# Review of a minibinder against 5-formyltetrahydrofolate cyclo-ligase

The starting design was a 79-residue helical minibinder that set its first two helices and their connecting loop against 5-formyltetrahydrofolate cyclo-ligase from Cytophagia.

Target: MTKKELRHVFKQQRMALSPTEAAAQSQAIARLFFASFPVADFQAIHCYLPIRRQNEVDTFPIIDTFQQQFPRTSIVVPRSLPETGEMEHYRWTPDIELLSNQWGILEPNPSTSLHFPVQKIDLVVIPLLAFDHQGNRVGYGKGFYDRFLAQCRSNVLKVGVSFFEPVETITDANAFDVRLDYCITPSNVWRFSSTPSVSTDRL

Starting binder: MRRRDLTPLERRALDAILWFDAYNDPDDPEAFREWFDLFAEQLAEDGNEGAEGLTEDELYEYFKAAFREYRAEEARRAQ

Computed backbone of the complex, before any changes:
């Protein structure tokens, strides 16, 4: 299936999840995240704020756990700029002010929030609609994360989150698209081989 | 390349279109209608500024035309 076909199919499937199902599956994803990664070794993690209208995987269980159990880890959250396809990145402070725009999209207040340098990010939690067994992903199609990840360190850990199992192959995957290192579904952690070597567990 | 002052209607429509396009399949008619309804609700909260006297059907046709123009401009920039 192509990226366009997968966006349609998986958007429909994601929207069909009840709030109770989505919440339970988001909790399961968060539990697997903390069970599977050496999170105490991270200095900074980047985590998107879920778009409720899109029924995205809820990342607040991940964010809340870092705040409560790993307070030395910096949490970094984005503000999207749709006109340019870029993102701004801000450090989550205890007094962070989150704004909800008129479309129900959460973002850090740019006037009161601290910019965070992307080169210091150790791990990125990546939203997606679908992924395959090679670590290719399908997002909304505007390249926000491909542009962002290109600015990160080459060894940044790229971790997708999804309610759904991988598809066999994304037939129109672009050679310039940034691949995942891992993807977490409610019952599995999927690890991808990177070319030319098998994925390393280094941070 | 030239930035122009947009009317209040043009600004609200462009903002709704930018966010719709950022997070939805541009060919999804249900999502498009949902975003039109949000745009129309926001406009009504501000007294229908720039859309006084338009029916909902006329406003919807305006929103569709604005989206088509946006997509045409995006296609030209990709070349």
């Amino acid at each position: 299936m192509t990226k366009k076909e997968l966006r349609h199919v998986f958007k429909q499937q994601r929207m069909a999840l009840s709030p109770t199902e989505a919440a339970a599956q988001s909790q399961a994803i968060a539990r697997l995240f903390f069970a599977s990664f050496p999170v105490a070794d991270f200095q900074a993690i980047h985590c998107y704020l879920p778009i409720r209208r899109q029924n995205e995987v809820d990342t607040f269980p991940i964010i809340d756990t870092f705040q409560q159990q790993f307070p030395r880890t910096s949490i970094v959250v984005p503000r999207s700029l749709p006109e340019t396809g870029e993102m701004e990145h801000y450090r989550w402070t205890p007094d962070i002010e989150l704004l909800s725009n008129q479309w129900g999209i959460l973002e850090p207040n740019p006037s009161t929030s601290l910019h965070f340098p992307v080169q210091k990010i150790d791990l990125v939690v990546i939203p997606l609609l679908a992924f395959d067994h090679q670590g290719n992903r399908v997002g909304y199609g505007k390249g926000f994360y491909d542009r962002f990840l290109a600015q990160c360190r080459s060894n940044v850990l790229k971790v997708g989150v999804s309610f759904f199992e991988p598809v066999e192959t994304i037939t129109d995957a672009n050679a310039f698209d940034v691949r995942l290192d891992y993807c977490i579904t409610p019952s599995n952690v999927w690890r991808f081989s990177s070319t030319p070597s098998v994925s390393t567990d280094r941070l | 390349m030239r930035r122009r002052d947009l009317t209040p209607l043009e600004r609200r429509a462009l903002d709704a279109i930018l966010w719709f396009d950022a997070y939805n399949d541009p060919d999804d008619p249900e999502a498009f209608r949902e975003w039109f309804d949000l745009f129309a609700e926001q406009l009504a909260e501000d007294g229908n500024e720039g859309a006084e006297g338009l029916t909902e059907d006329e406003l919807y046709e305006y929103f569709k035309a604005a989206f088509r123009e946006y997509r045409a401009e995006e296609a030209r920039r990709a070349q």

Binder residues D15, A16, W19, W35 and L38 gathered around the target's W103, while binder Y23 lay against target I51, I105 and Y140. Salt bridges reached target K4, R53 and K142. All structures and changes in binding described here were computed, not measured.

Variant 1. A16L, A22Q and W35V replaced residues touching target W103, F144, and both R53 and W103, respectively. Introducing them was predicted to lower binding. No reliable pose emerged; crowding at the two small positions or loss of the large ring may have been responsible.

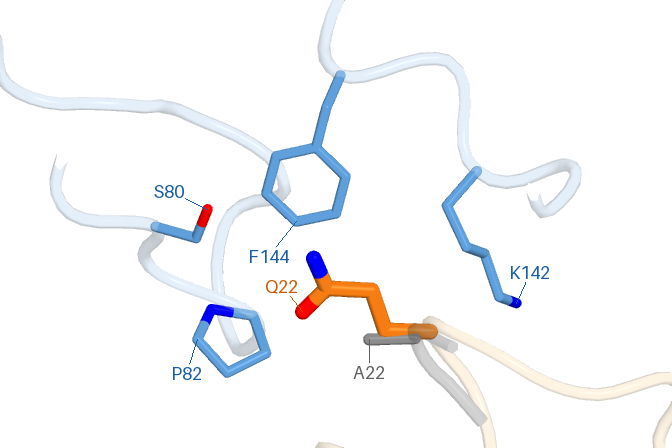
A22Q beside target S80, P82, K142 and F144, with the old side chain gray, the new one orange and target residues blue. Dashes in these pictures mark polar contacts in a single prediction; the text counts only contacts that most of the models share.

Variant 2. A16L came with D25R and Q42Y. A16 had rested on target W103 and Q42 on target Q102, while D25 grazed target K4 and H8. With these swaps present, the predicted hold loosened greatly. The binder could not be placed confidently, and leucine was perhaps too bulky beside W103.

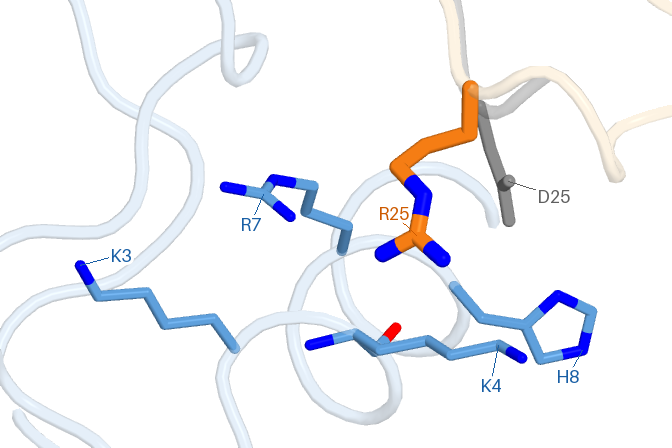
D25R near target K3, K4, R7 and H8.

Variant 3. D15T and L38F changed two neighbours of target W103, L18V a contact with target P82 and E83, and D25E a marginal loop contact. Predicted affinity fell sharply. Without a dependable pose, no single swap could be blamed.

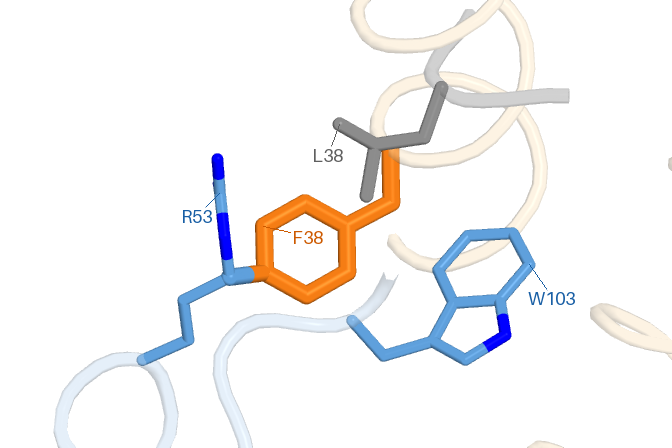
L38F beside target R53 and W103.

Variant 4. D15F replaced the aspartate hydrogen-bonded to target Q102 and W103, alongside D25Q in the loop. This variant's modelled binding was weaker than the running best's. Q25 met target R7, but F15 only brushed W103, suggesting that polar contacts had been surrendered for little packing.

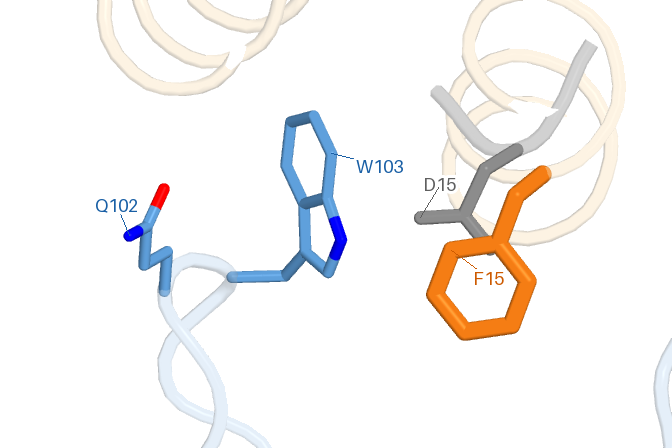
D15F beside target Q102 and W103.

Variant 5. Y23A removed the ring lying on target I51, I105 and Y140 and hydrogen-bonded to S80; Q42S shortened the neighbour of target Q102. Under these swaps, the predicted interface became much weaker. The pose was uncertain, but an emptied hydrophobic patch was the likely cause.

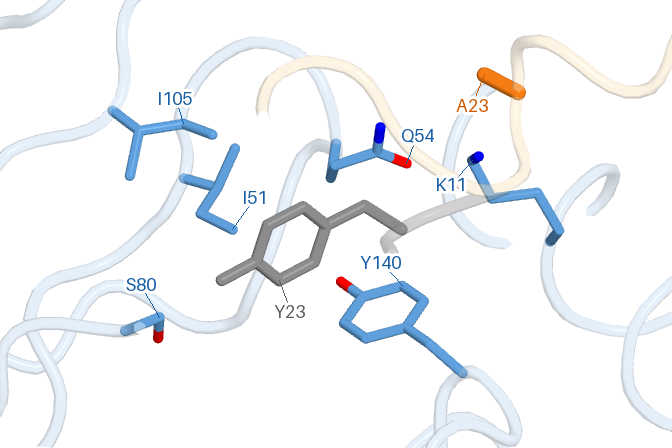
Y23A laid onto the earlier design's pose, with target I51, S80, I105 and Y140.

Variant 6. R2A changed a residue with no steady partner, and W35Y the ring against target R53 and W103. Introducing them raised predicted binding, making this the running best. Y35 kept the W103 contact, binder R3 reached target E83, and the Y23 backbone bonded to target Q54, although D15 lost both hydrogen bonds and L38 left R53. The smaller ring may have let the binder settle differently.

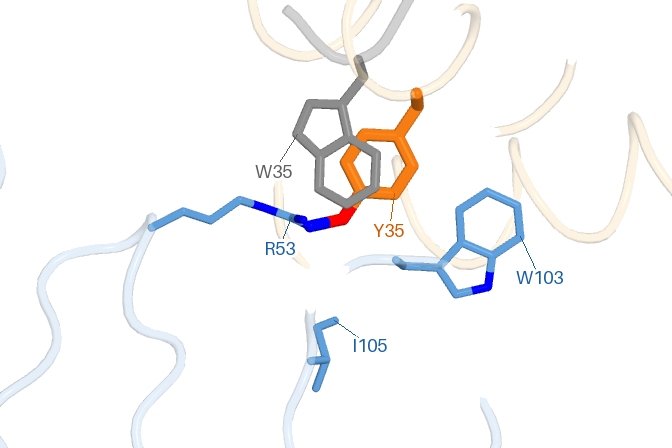
W35Y with target R53, W103 and I105.

Variant 7. R3E and D21H altered the salt-bridge partners of target E83 and K142, and L38R a contact with target W103. With these present, the predicted hold stayed about the same, and they were not kept. E3 lost contact, but H21 hydrogen-bonded to K142, R38 still lay on W103, and D15 regained its W103 bond. Gains and losses possibly cancelled.

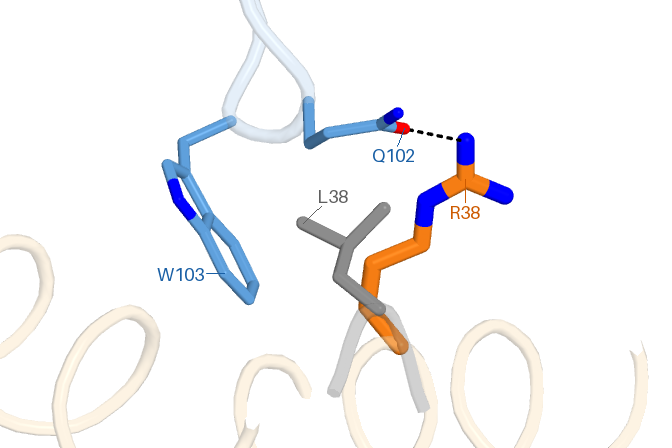
L38R beside target Q102 and W103.

Variant 8. D15E and Y35M changed residues that respectively skimmed and pressed against target W103; P26D and D28N changed unengaged loop positions. Computed affinity went down. E15 bonded to target Q102, D26 bonded to target H8, and M35 still met W103, but both hydrogen bonds to target Q54 disappeared. Losing those bonds or the ring may have outweighed the additions.

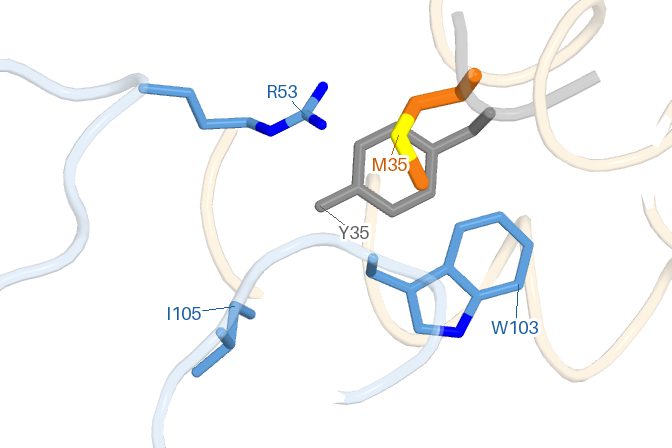
Y35M with target R53, W103 and I105.

Variant 9. R3V, W19L, Y23F and Q42Y came together. W19 had spanned target S80, P82, W103 and I105, Y23 had covered the patch around target I51, and R3 and Q42 had met target E83 and Q102. Modelled binding was far weaker than the running best's. No trustworthy pose resulted; leucine plausibly could not cover the tryptophan's broad footprint.

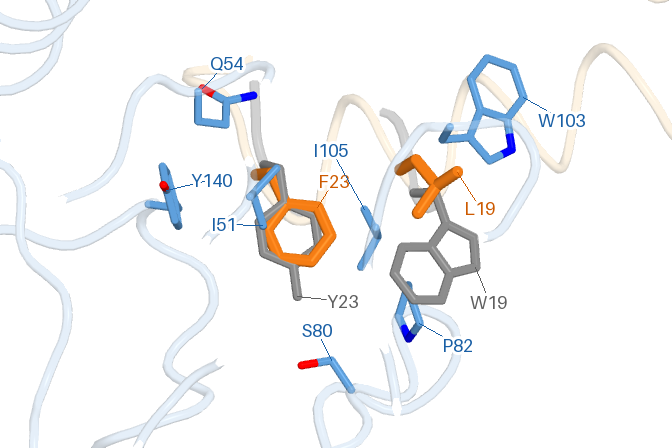
Y23F and W19L among target I51, S80, P82, W103, I105 and Y140.

Variant 10. D15E and Y35T altered two neighbours of target W103, and L18F the residue on target P82 and E83. Under these swaps, the computed interface became far weaker. Placement was unreliable, though the result fitted a need for an aromatic ring at binder position 35.

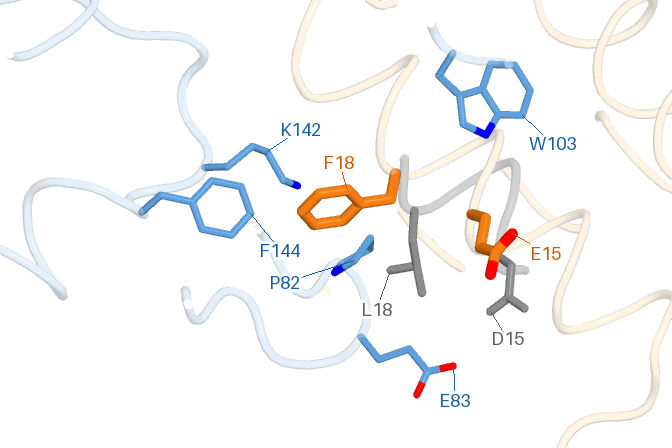
L18F and D15E near target P82, E83 and W103.

Variant 11. D15H and D27G replaced faint contacts with target W103 and K4, while Y23W enlarged the ring on target I51, I105 and Y140. Introducing them lowered predicted binding. H15 bonded to target Q102 and W23 reached target P82, but binder L18 lost P82 and R3 lost target E83. The larger ring may have displaced its neighbours.

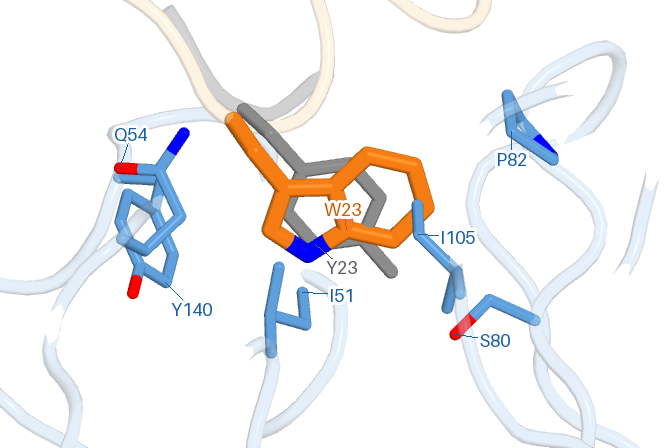
Y23W among target I51, S80, P82, I105 and Y140.

Variant 12. R3L replaced the arginine paired with target E83, and L18F the leucine on target P82 and E83. With both present, the modelled hold loosened. F18 kept the same partners while L3 had none, so the lost salt bridge was a plausible cause, though a poorer fit by phenylalanine remained possible.

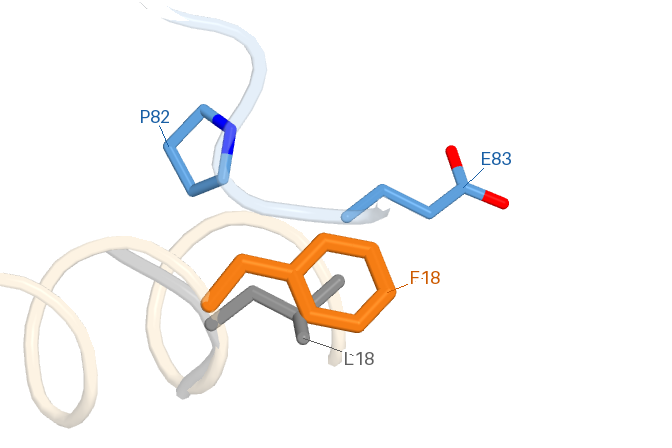
L18F against target P82 and E83.

Variant 13. D15E and L38I changed residues beside target W103, and E74Q an unengaged position in the third helix. Predicted affinity was essentially flat, and the running best stood. E15 and I38 both contacted target Q102 and W103, perhaps offsetting the loss of binder R3's bridge to target E83.

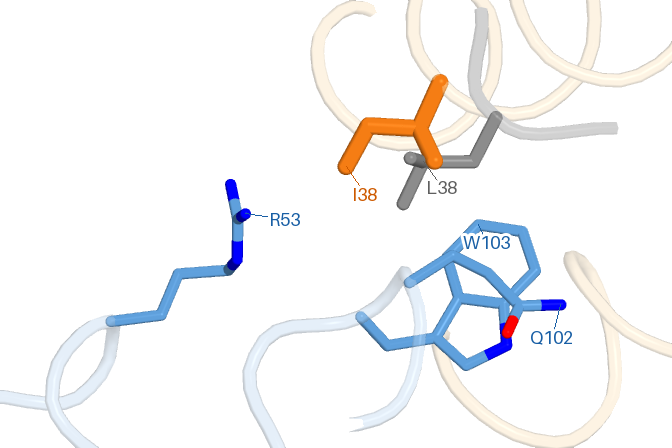
L38I with target R53, Q102 and W103.

Variant 14. D21L removed the charge paired with target K142, Y23F removed the hydroxyl bonded to target S80, and E45K changed a residue without steady contacts. Predicted binding was stronger than the running best's, and all three were carried forward. F23 retained its hydrophobic packing and backbone bond to target Q54. L21 scarcely reached K142, but binder E74 took over the salt bridge. The hydroxyl thus seemed dispensable, though no swap could be credited alone.

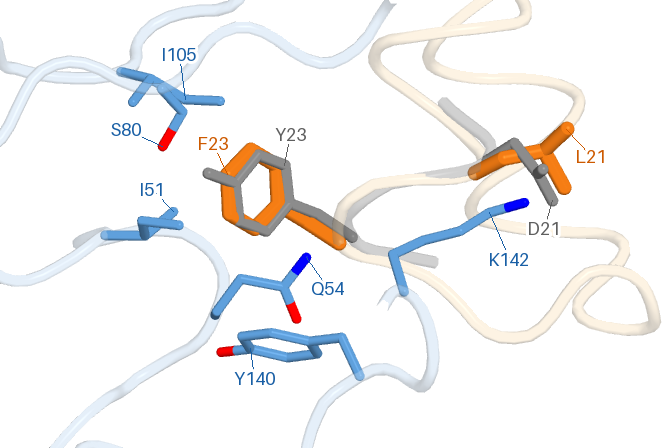
Y23F and D21L with target I51, Q54, S80, I105, Y140 and K142.

Variant 15. L18R, F23Y, Y35V and Q42T altered residues resting on target P82 and E83, the I51 patch, W103 and Q102, respectively. Under these swaps, the modelled interface became much weaker. R18 formed a salt bridge with E83 and Y23 bonded to S80, but V35 and T42 hardly reached their partners, and the backbone bond to target Q54 went. New polar contacts apparently could not replace lost packing.

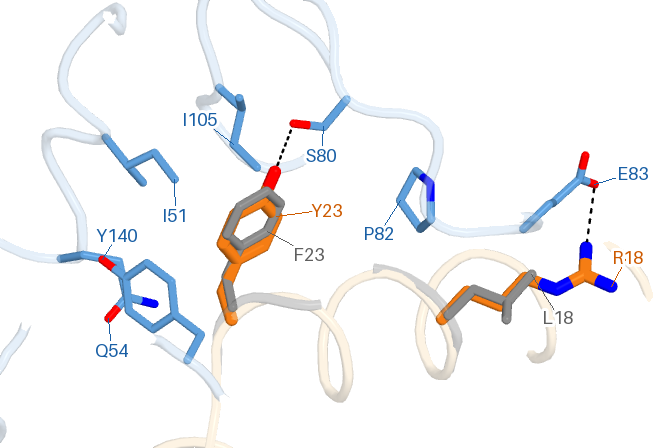
F23Y and L18R with target I51, S80, P82, E83, I105 and Y140.

Variant 16. W19I replaced the ring spanning target S80, P82, W103 and I105, and E74D shortened the partner of target K142. Introducing them greatly lowered predicted binding. I19 missed S80, D74 made no bridge, and binder N24 lost its bond to target Q54. Both new side chains probably lacked reach.

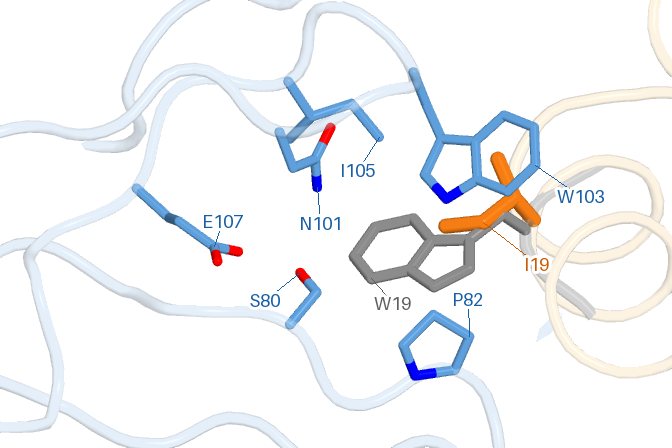
W19I among target S80, P82, W103 and I105.

Variant 17. A16G trimmed a contact with target W103, E34L replaced the salt-bridge partner of target R53, and D5N and A66V changed residues without steady contacts. With these present, the predicted hold tightened, giving a new running best. L34 still lay against R53, presumably along its hydrocarbon stem. G16 only skimmed W103, but binder D15 and F39 now packed there, with D15 also hydrogen-bonding. Glycine may have made room, although its effect was not isolated.

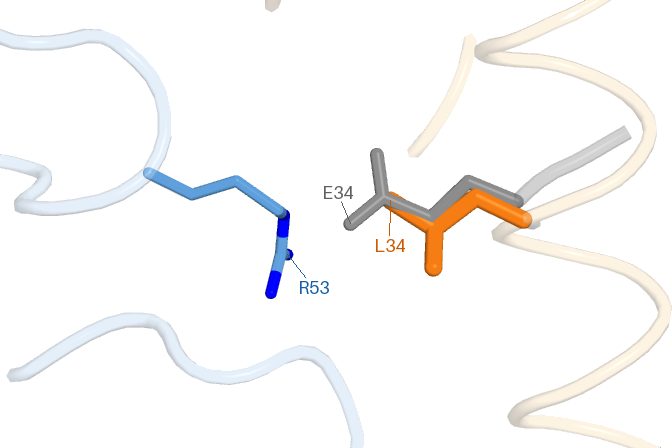
E34L beside target R53.

The best design overall was variant 17, carrying R2A, D5N, A16G, D21L, Y23F, E34L, W35Y, E45K and A66V. It was predicted to bind far better than the start, with a confidently modelled interface.

Final binder: MARRNLTPLERRALDGILWFLAFNDPDDPEAFRLYFDLFAEQLAKDGNEGAEGLTEDELYEYFKAVFREYRAEEARRAQ

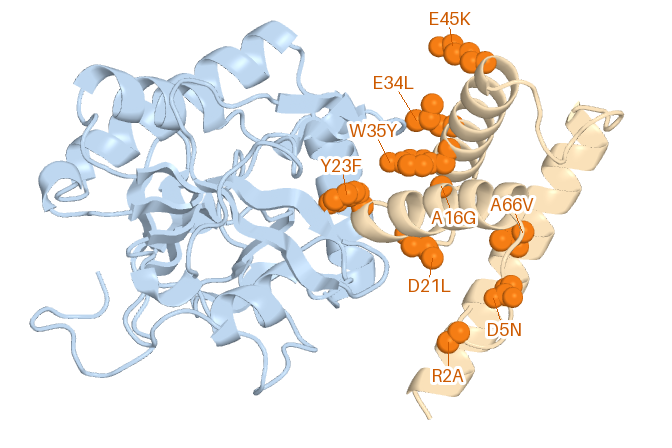
The final complex, with the target pale blue, the binder pale orange and side chains that differ from the start as orange spheres.

The predictions favored a binder that enclosed target W103 and covered the patch of target I51, I105 and Y140. Three binder aromatics appeared to carry this interface: tryptophan at 19, phenylalanine at 23 and tyrosine at 35. Around them, the favored design had small residues at 16 and 22, leucine at 18, hydrophobic packing from 34, 38 and 39, and glutamine at 42. Polar support came from binder D15 to target W103, from the F23 backbone and N24 to target Q54, and from D27 and E74 to target K4 and K142. Binder position 38 seemed tolerant, and the acids at 21 and 34 were expendable.

The predictions argued against non-aromatic residues at binder positions 19, 23 and 35, tryptophan at 23, and added bulk at 16 or 18. Every variant combined swaps, so these single-position preferences remained inferences.